The surface that this minibinder covers on FliT, a flagellar protein from Microvirga, is mostly helical: a patch of aliphatic and aromatic side chains with charged residues around its rim. The binder, 67 residues long, meets it mainly with its first two helices.

Target sequence: MTETTFENAVDEMLGRLDPIMLVIQQGGGEAALYSLQQQLIELMGLIERNPGIEAATGDLYAAAEALVIDRAASLQPMARKLRLLVEAHQRFRNQLSAARPLKPGHKGVWLHGNLRFAA

Starting binder: MEGLNEMQGSPLAKAFIRRLVRVIKSGGSEEEAKKLYELAIKSLAIDLKDPEEAEKFVDKVVEEAKQ

All structures and binding effects described here are computed, and none is measured. Each step mutates the running best, which at first is the starting binder.

## Step 1: F16I

Modeling suggests that, with F16I, the binder loses much of its affinity. In helix 1, F16 rests against target Q37, I41 and Y61, whereas the variant cannot be placed reliably. A smaller, branched side chain probably cannot fill the ring's space. The mutation is dropped.

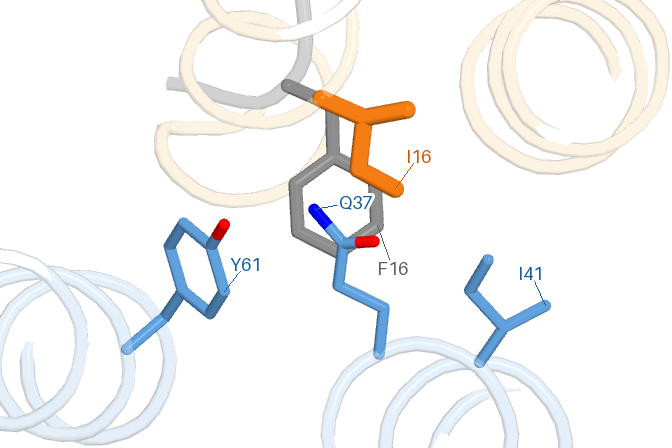
F16I beside target Q37, I41 and Y61, with the old side chain gray, the new one orange and target residues blue. Each close-up shows one of several predicted models, with close polar atoms joined by dashes; the description keeps to bonds found in a majority of the models.

## Step 2: S10K, K35Y, K49H, P51F

For the variant with S10K, K35Y, K49H and P51F, predicted affinity falls far below the running best. Binder K35 originally lies against target Y34, and P51 against target W110, while loop residues S10 and K49 make little contact. No dependable complex emerges to show which change does the harm, and all are discarded.

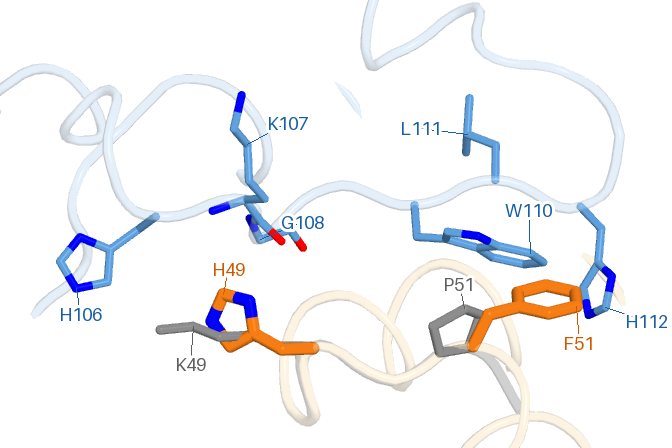
P51F and K49H overlaid on the earlier pose, near target H106, W110 and L111.

## Step 3: S10T, F16A, D47Q, E55M

Next come S10T, F16A, D47Q and E55M, and computed affinity worsens sharply. A16 only grazes target Q37, giving up I41 and Y61. Neutral Q47 trades a salt bridge to target R49 for a backbone hydrogen bond. The binder shifts, and its R22 parts from target E65. Losing the ring is a plausible cause, though it is not isolated here. None is kept.

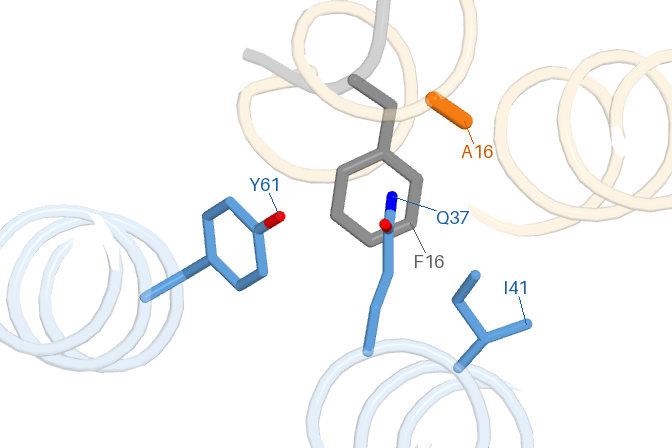
F16A with target Q37, I41 and Y61.

## Step 4: A15L, S43I

In this model, A15L with S43I appears to leave the binder far worse at binding. Beforehand, A15 in helix 1 touches target Y61, and S43 in helix 2 touches target I41. The enlarged pair yields no trustworthy pose, so contacts cannot explain the loss. The starting binder stays.

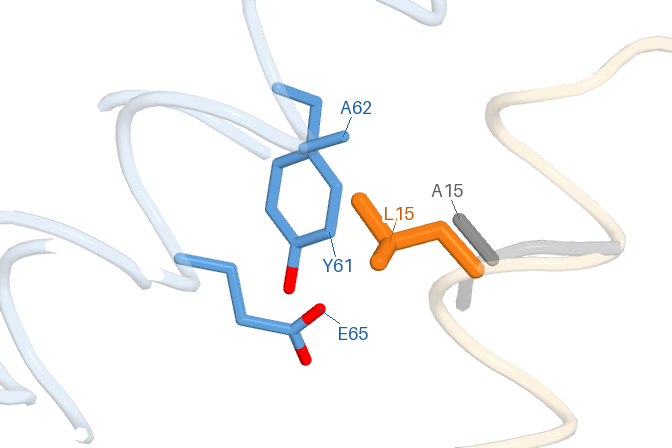
A15L overlaid on the earlier pose, beside target Y61, A62 and E65.

## Step 5: S10N, E32I, K35N, E55K

As a result of S10N, E32I, K35N and E55K, predicted affinity decreases steeply. E32I removes a negative charge near target E30, seemingly a relief, but K35N shortens the chain that lies on target Y34. With the variant's placement uncertain, these effects cannot be separated. The set is dropped.

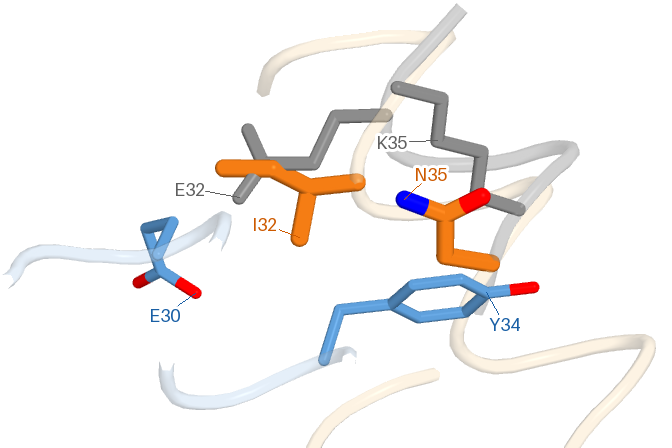
E32I and K35N with target E30 and Y34.

## Step 6: L39P

With L39P, modeled binding deteriorates versus the running best. L39 reaches from helix 2 to target Y34, Q37 and I41. Proline keeps no lasting contact, and the binder sits differently. Lacking an amide hydrogen, proline may also disturb the helix. Leucine stays.

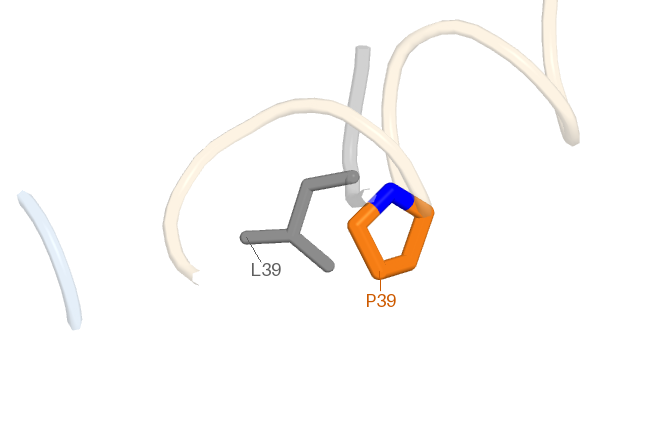
L39P, with the old binder overlaid on the new pose and no target residue near enough to draw.

## Step 7: L12V, F16L, K49H, E55G

Modeling suggests that L12V, F16L, K49H and E55G together cost a great deal of affinity. Binder L12 normally nestles against target L40, T57 and Y61, next to its own F16. Shrinking both may hollow out the contact face of helix 1, although there is no credible pose to confirm this. Nothing carries forward.

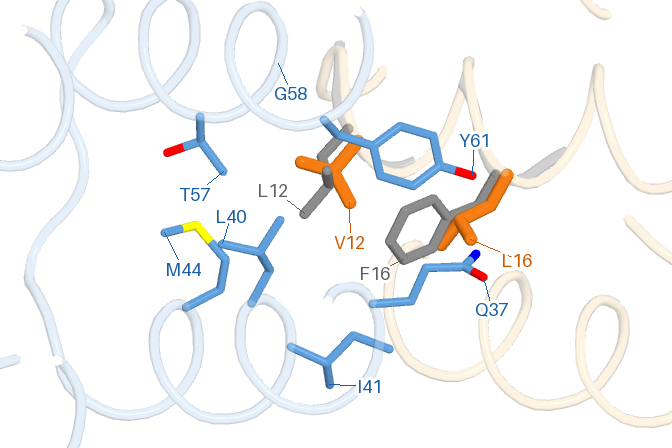
L12V and F16L overlaid on the earlier pose, near target Q37, L40, I41, T57 and Y61.

## Step 8: S43I

For the S43I variant, predicted affinity rises relative to the running best. Serine touches target I41, while isoleucine also reaches M44. Nearby, target R49 gains a backbone hydrogen bond with binder I46 and packing from binder D47. A nonpolar side chain seems to suit this greasy patch better than a hydroxyl. This variant becomes the running best.

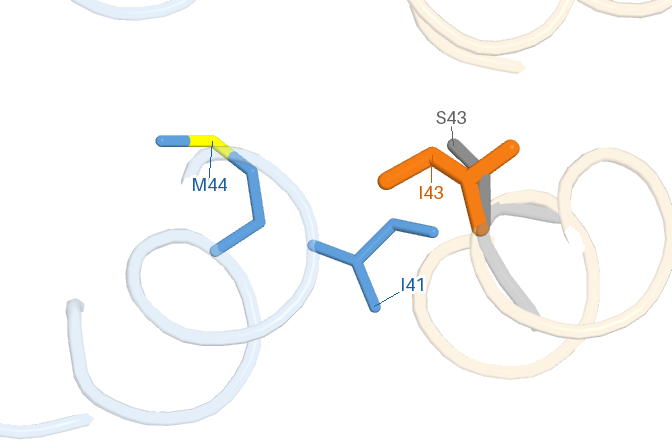
S43I with target I41 and M44.

## Step 9: F16I

F16I is now made alongside I43, and computed affinity worsens greatly. Isoleucine holds target Q37 and I41 but misses Y61, and the salt bridge from binder R22 to target E65 breaks. The ring's reach to Y61 therefore appears to matter, and F16 is retained.

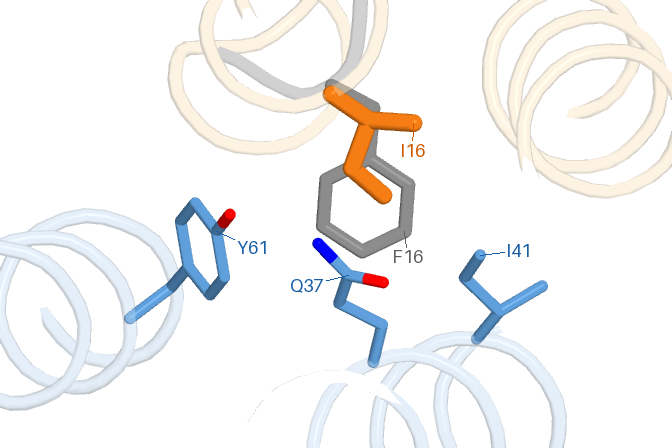
F16I with target Q37, I41 and Y61.

## Step 10: K35F

In this model, K35F appears to make a much weaker binder. Lysine's flexible chain lies along target Y34, and with phenylalanine no convincing complex forms. A rigid ring may fit poorly here, or the charge may matter. K35 stays.

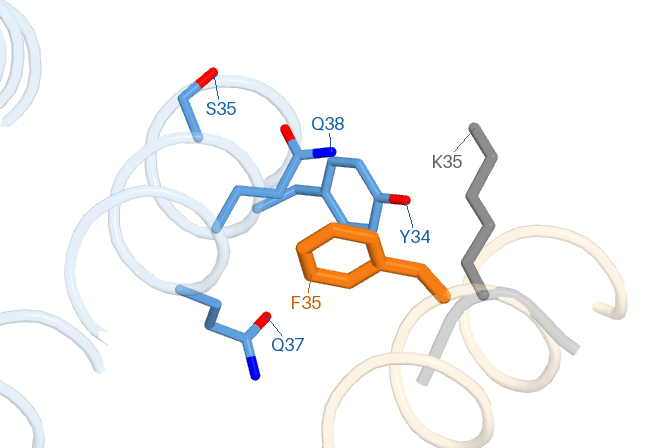
K35F overlaid on the earlier pose, near target Y34, Q37 and Q38.

## Step 11: V21A, I46L

As a result of V21A and I46L, expected affinity increases. In helix 2, L46 keeps target M44 and W110 and adds G45, although target R49 loses its hydrogen bond to this position and its packing with binder D47. Binder position 21 has no steady contact before or after. Leucine's shape may fit better, but neither mutation is tested alone. Both join the running best.

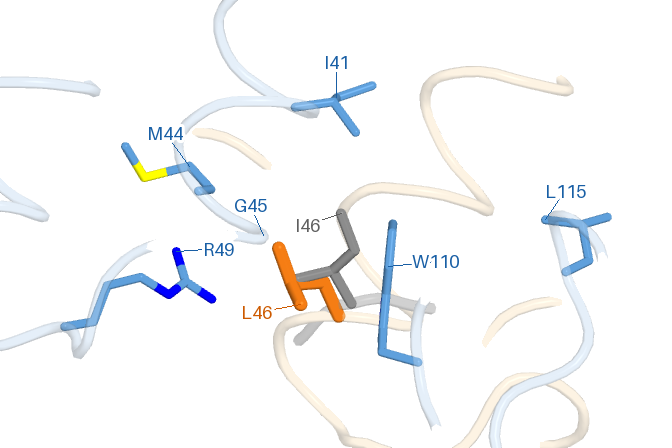
I46L with target M44, G45, R49 and W110.

## Step 12: E32Y, L36M, I43F, K49Q

With E32Y, L36M, I43F and K49Q, modeled binding deteriorates severely. Y32 hydrogen-bonds to the backbone of target E30, M36 settles against target Q37, and F43 still meets target I41 and M44. Yet the binder shifts, and its L46 leaves target W110. These contacts do not explain so large a loss. The set is discarded.

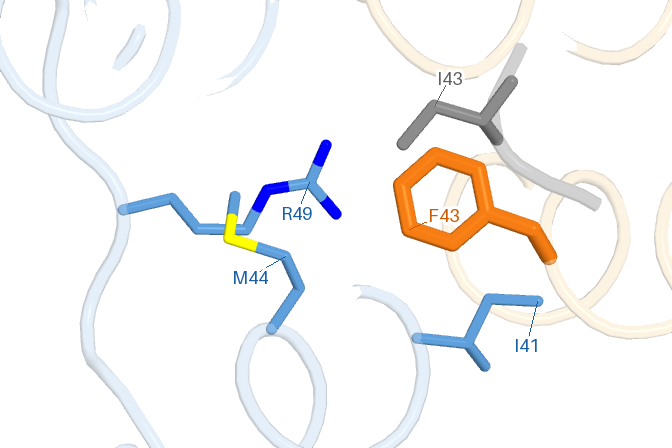
I43F with target I41, M44 and R49.

## Step 13: F16I, L20A

Modeling suggests that, with F16I and L20A, the binder suffers a large loss of affinity. The ring that spans target Q37, I41 and Y61 is gone, and no reliable pose remains. Binder L20 has no regular target partner, and F16I alone could account for the result. Neither is kept.

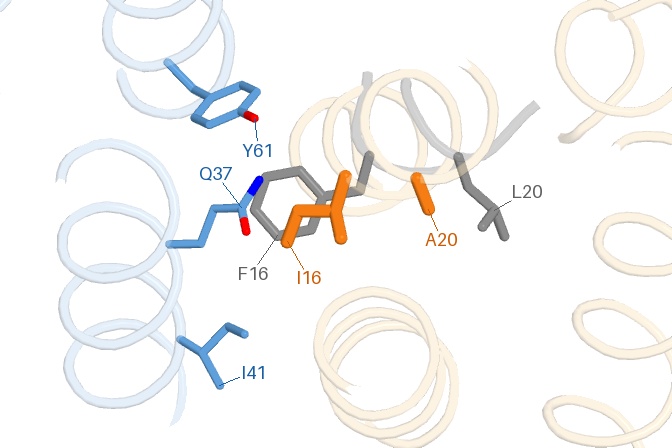
F16I and L20A with target Q37, I41 and Y61.

## Step 14: F16L, R22Y, D47W, K49T

For the variant with F16L, R22Y, D47W and K49T, predicted affinity falls sharply. Besides the F16 ring, it removes the charges that pair binder R22 with target E65 and binder D47 with target R49. Its placement is unresolved, so the blame cannot be divided. The running best stands.

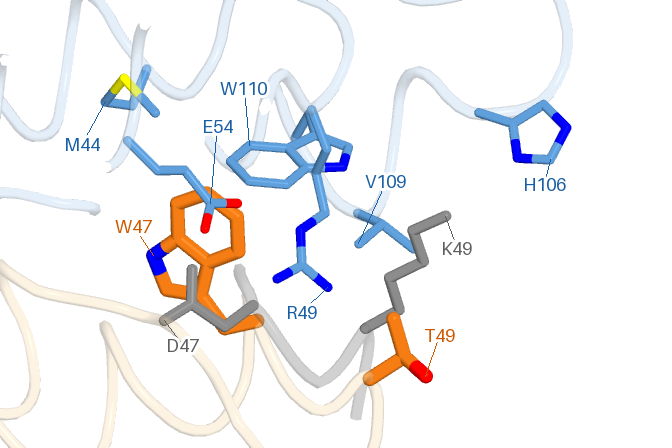
D47W and K49T near target M44, R49, E54 and W110.

## Step 15: K35M, I43F

Next come K35M and I43F, and computed affinity is far worse. The original side chains cover target Y34, I41 and M44, but the variant finds no well-defined seat. Lost charge at binder position 35 or excess bulk at 43 could be responsible. Both mutations are dropped.

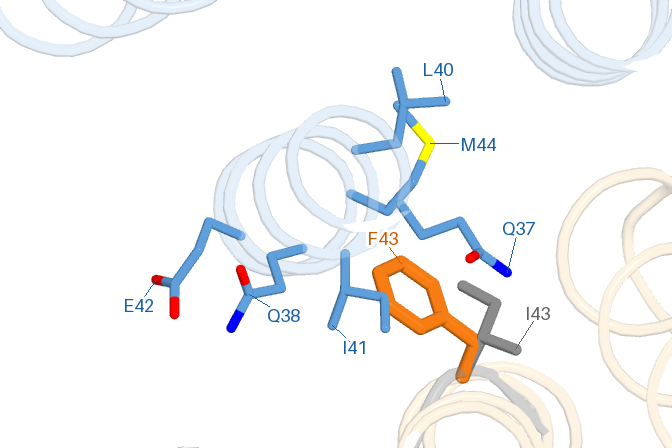
I43F overlaid on the earlier pose, near target L40, I41 and M44.

## Step 16: A15L, K34R, K49G, E55K

In this model, A15L, K34R, K49G and E55K appear to leave the binder better at binding. Where alanine touches only target Y61, L15 also covers G58 and A62. The other mutated residues make no steady contact. The binder shifts, and its L46 releases target W110. Broader packing may help, but L15 and I43 fare badly together in step 4, so any benefit seems to depend on the other changes. All four are kept.

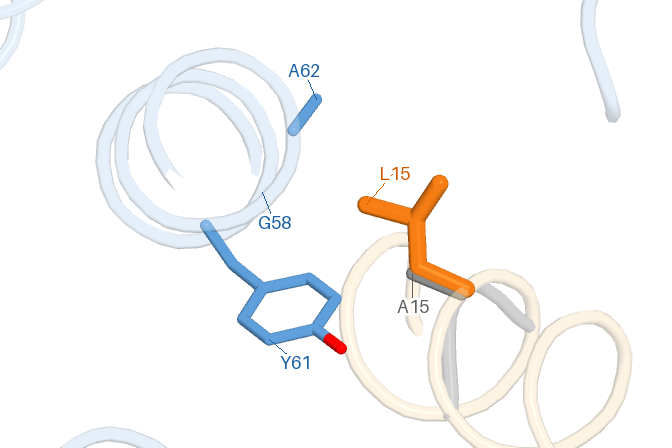
A15L with target G58, Y61 and A62, the old binder overlaid on the new pose.

## The resulting design

The overall best carries A15L, V21A, K34R, S43I, I46L, K49G and E55K. It is predicted to bind far better than the start, through a confidently modeled interface.

Final binder: MEGLNEMQGSPLAKLFIRRLARVIKSGGSEEEARKLYELAIKILALDLGDPEEAKKFVDKVVEEAKQ

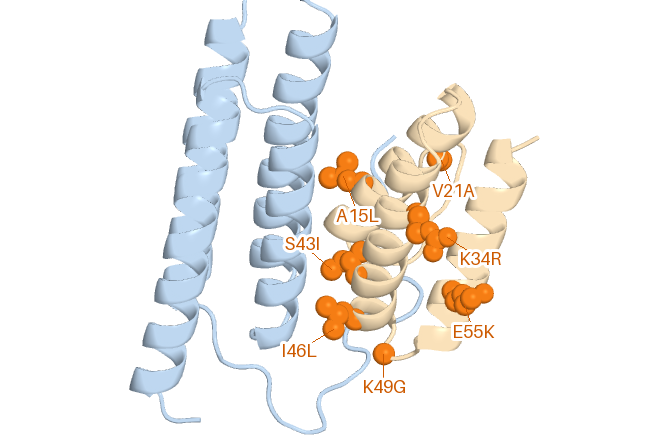
The whole final complex, with the target pale blue, the binder pale orange and side chains that differ from the start as orange spheres.

## What FliT wants from a binder

The predictions favor a nonpolar face spread across two helices. On helix 1, L12, L15 and F16 surround target Y61, with an aromatic ring preferred at 16 and leucine at 15 suiting only some backgrounds. On helix 2, aliphatic L39, I43 and L46 follow the target from Y34 past I41 to M44 and G45. S43I is the only gain traced to a single mutation.

At the rim, the favored design keeps K35 against target Y34 and salt bridges from R19 to target E30 and from D47 to target R49. D47 also packs against target W110 and shares a backbone hydrogen bond with it.

The predictions argue against shrinking binder F16, placing proline at 39 or putting phenylalanine at 35. Phenylalanine at 43 is also suspect, though it appears only in combinations.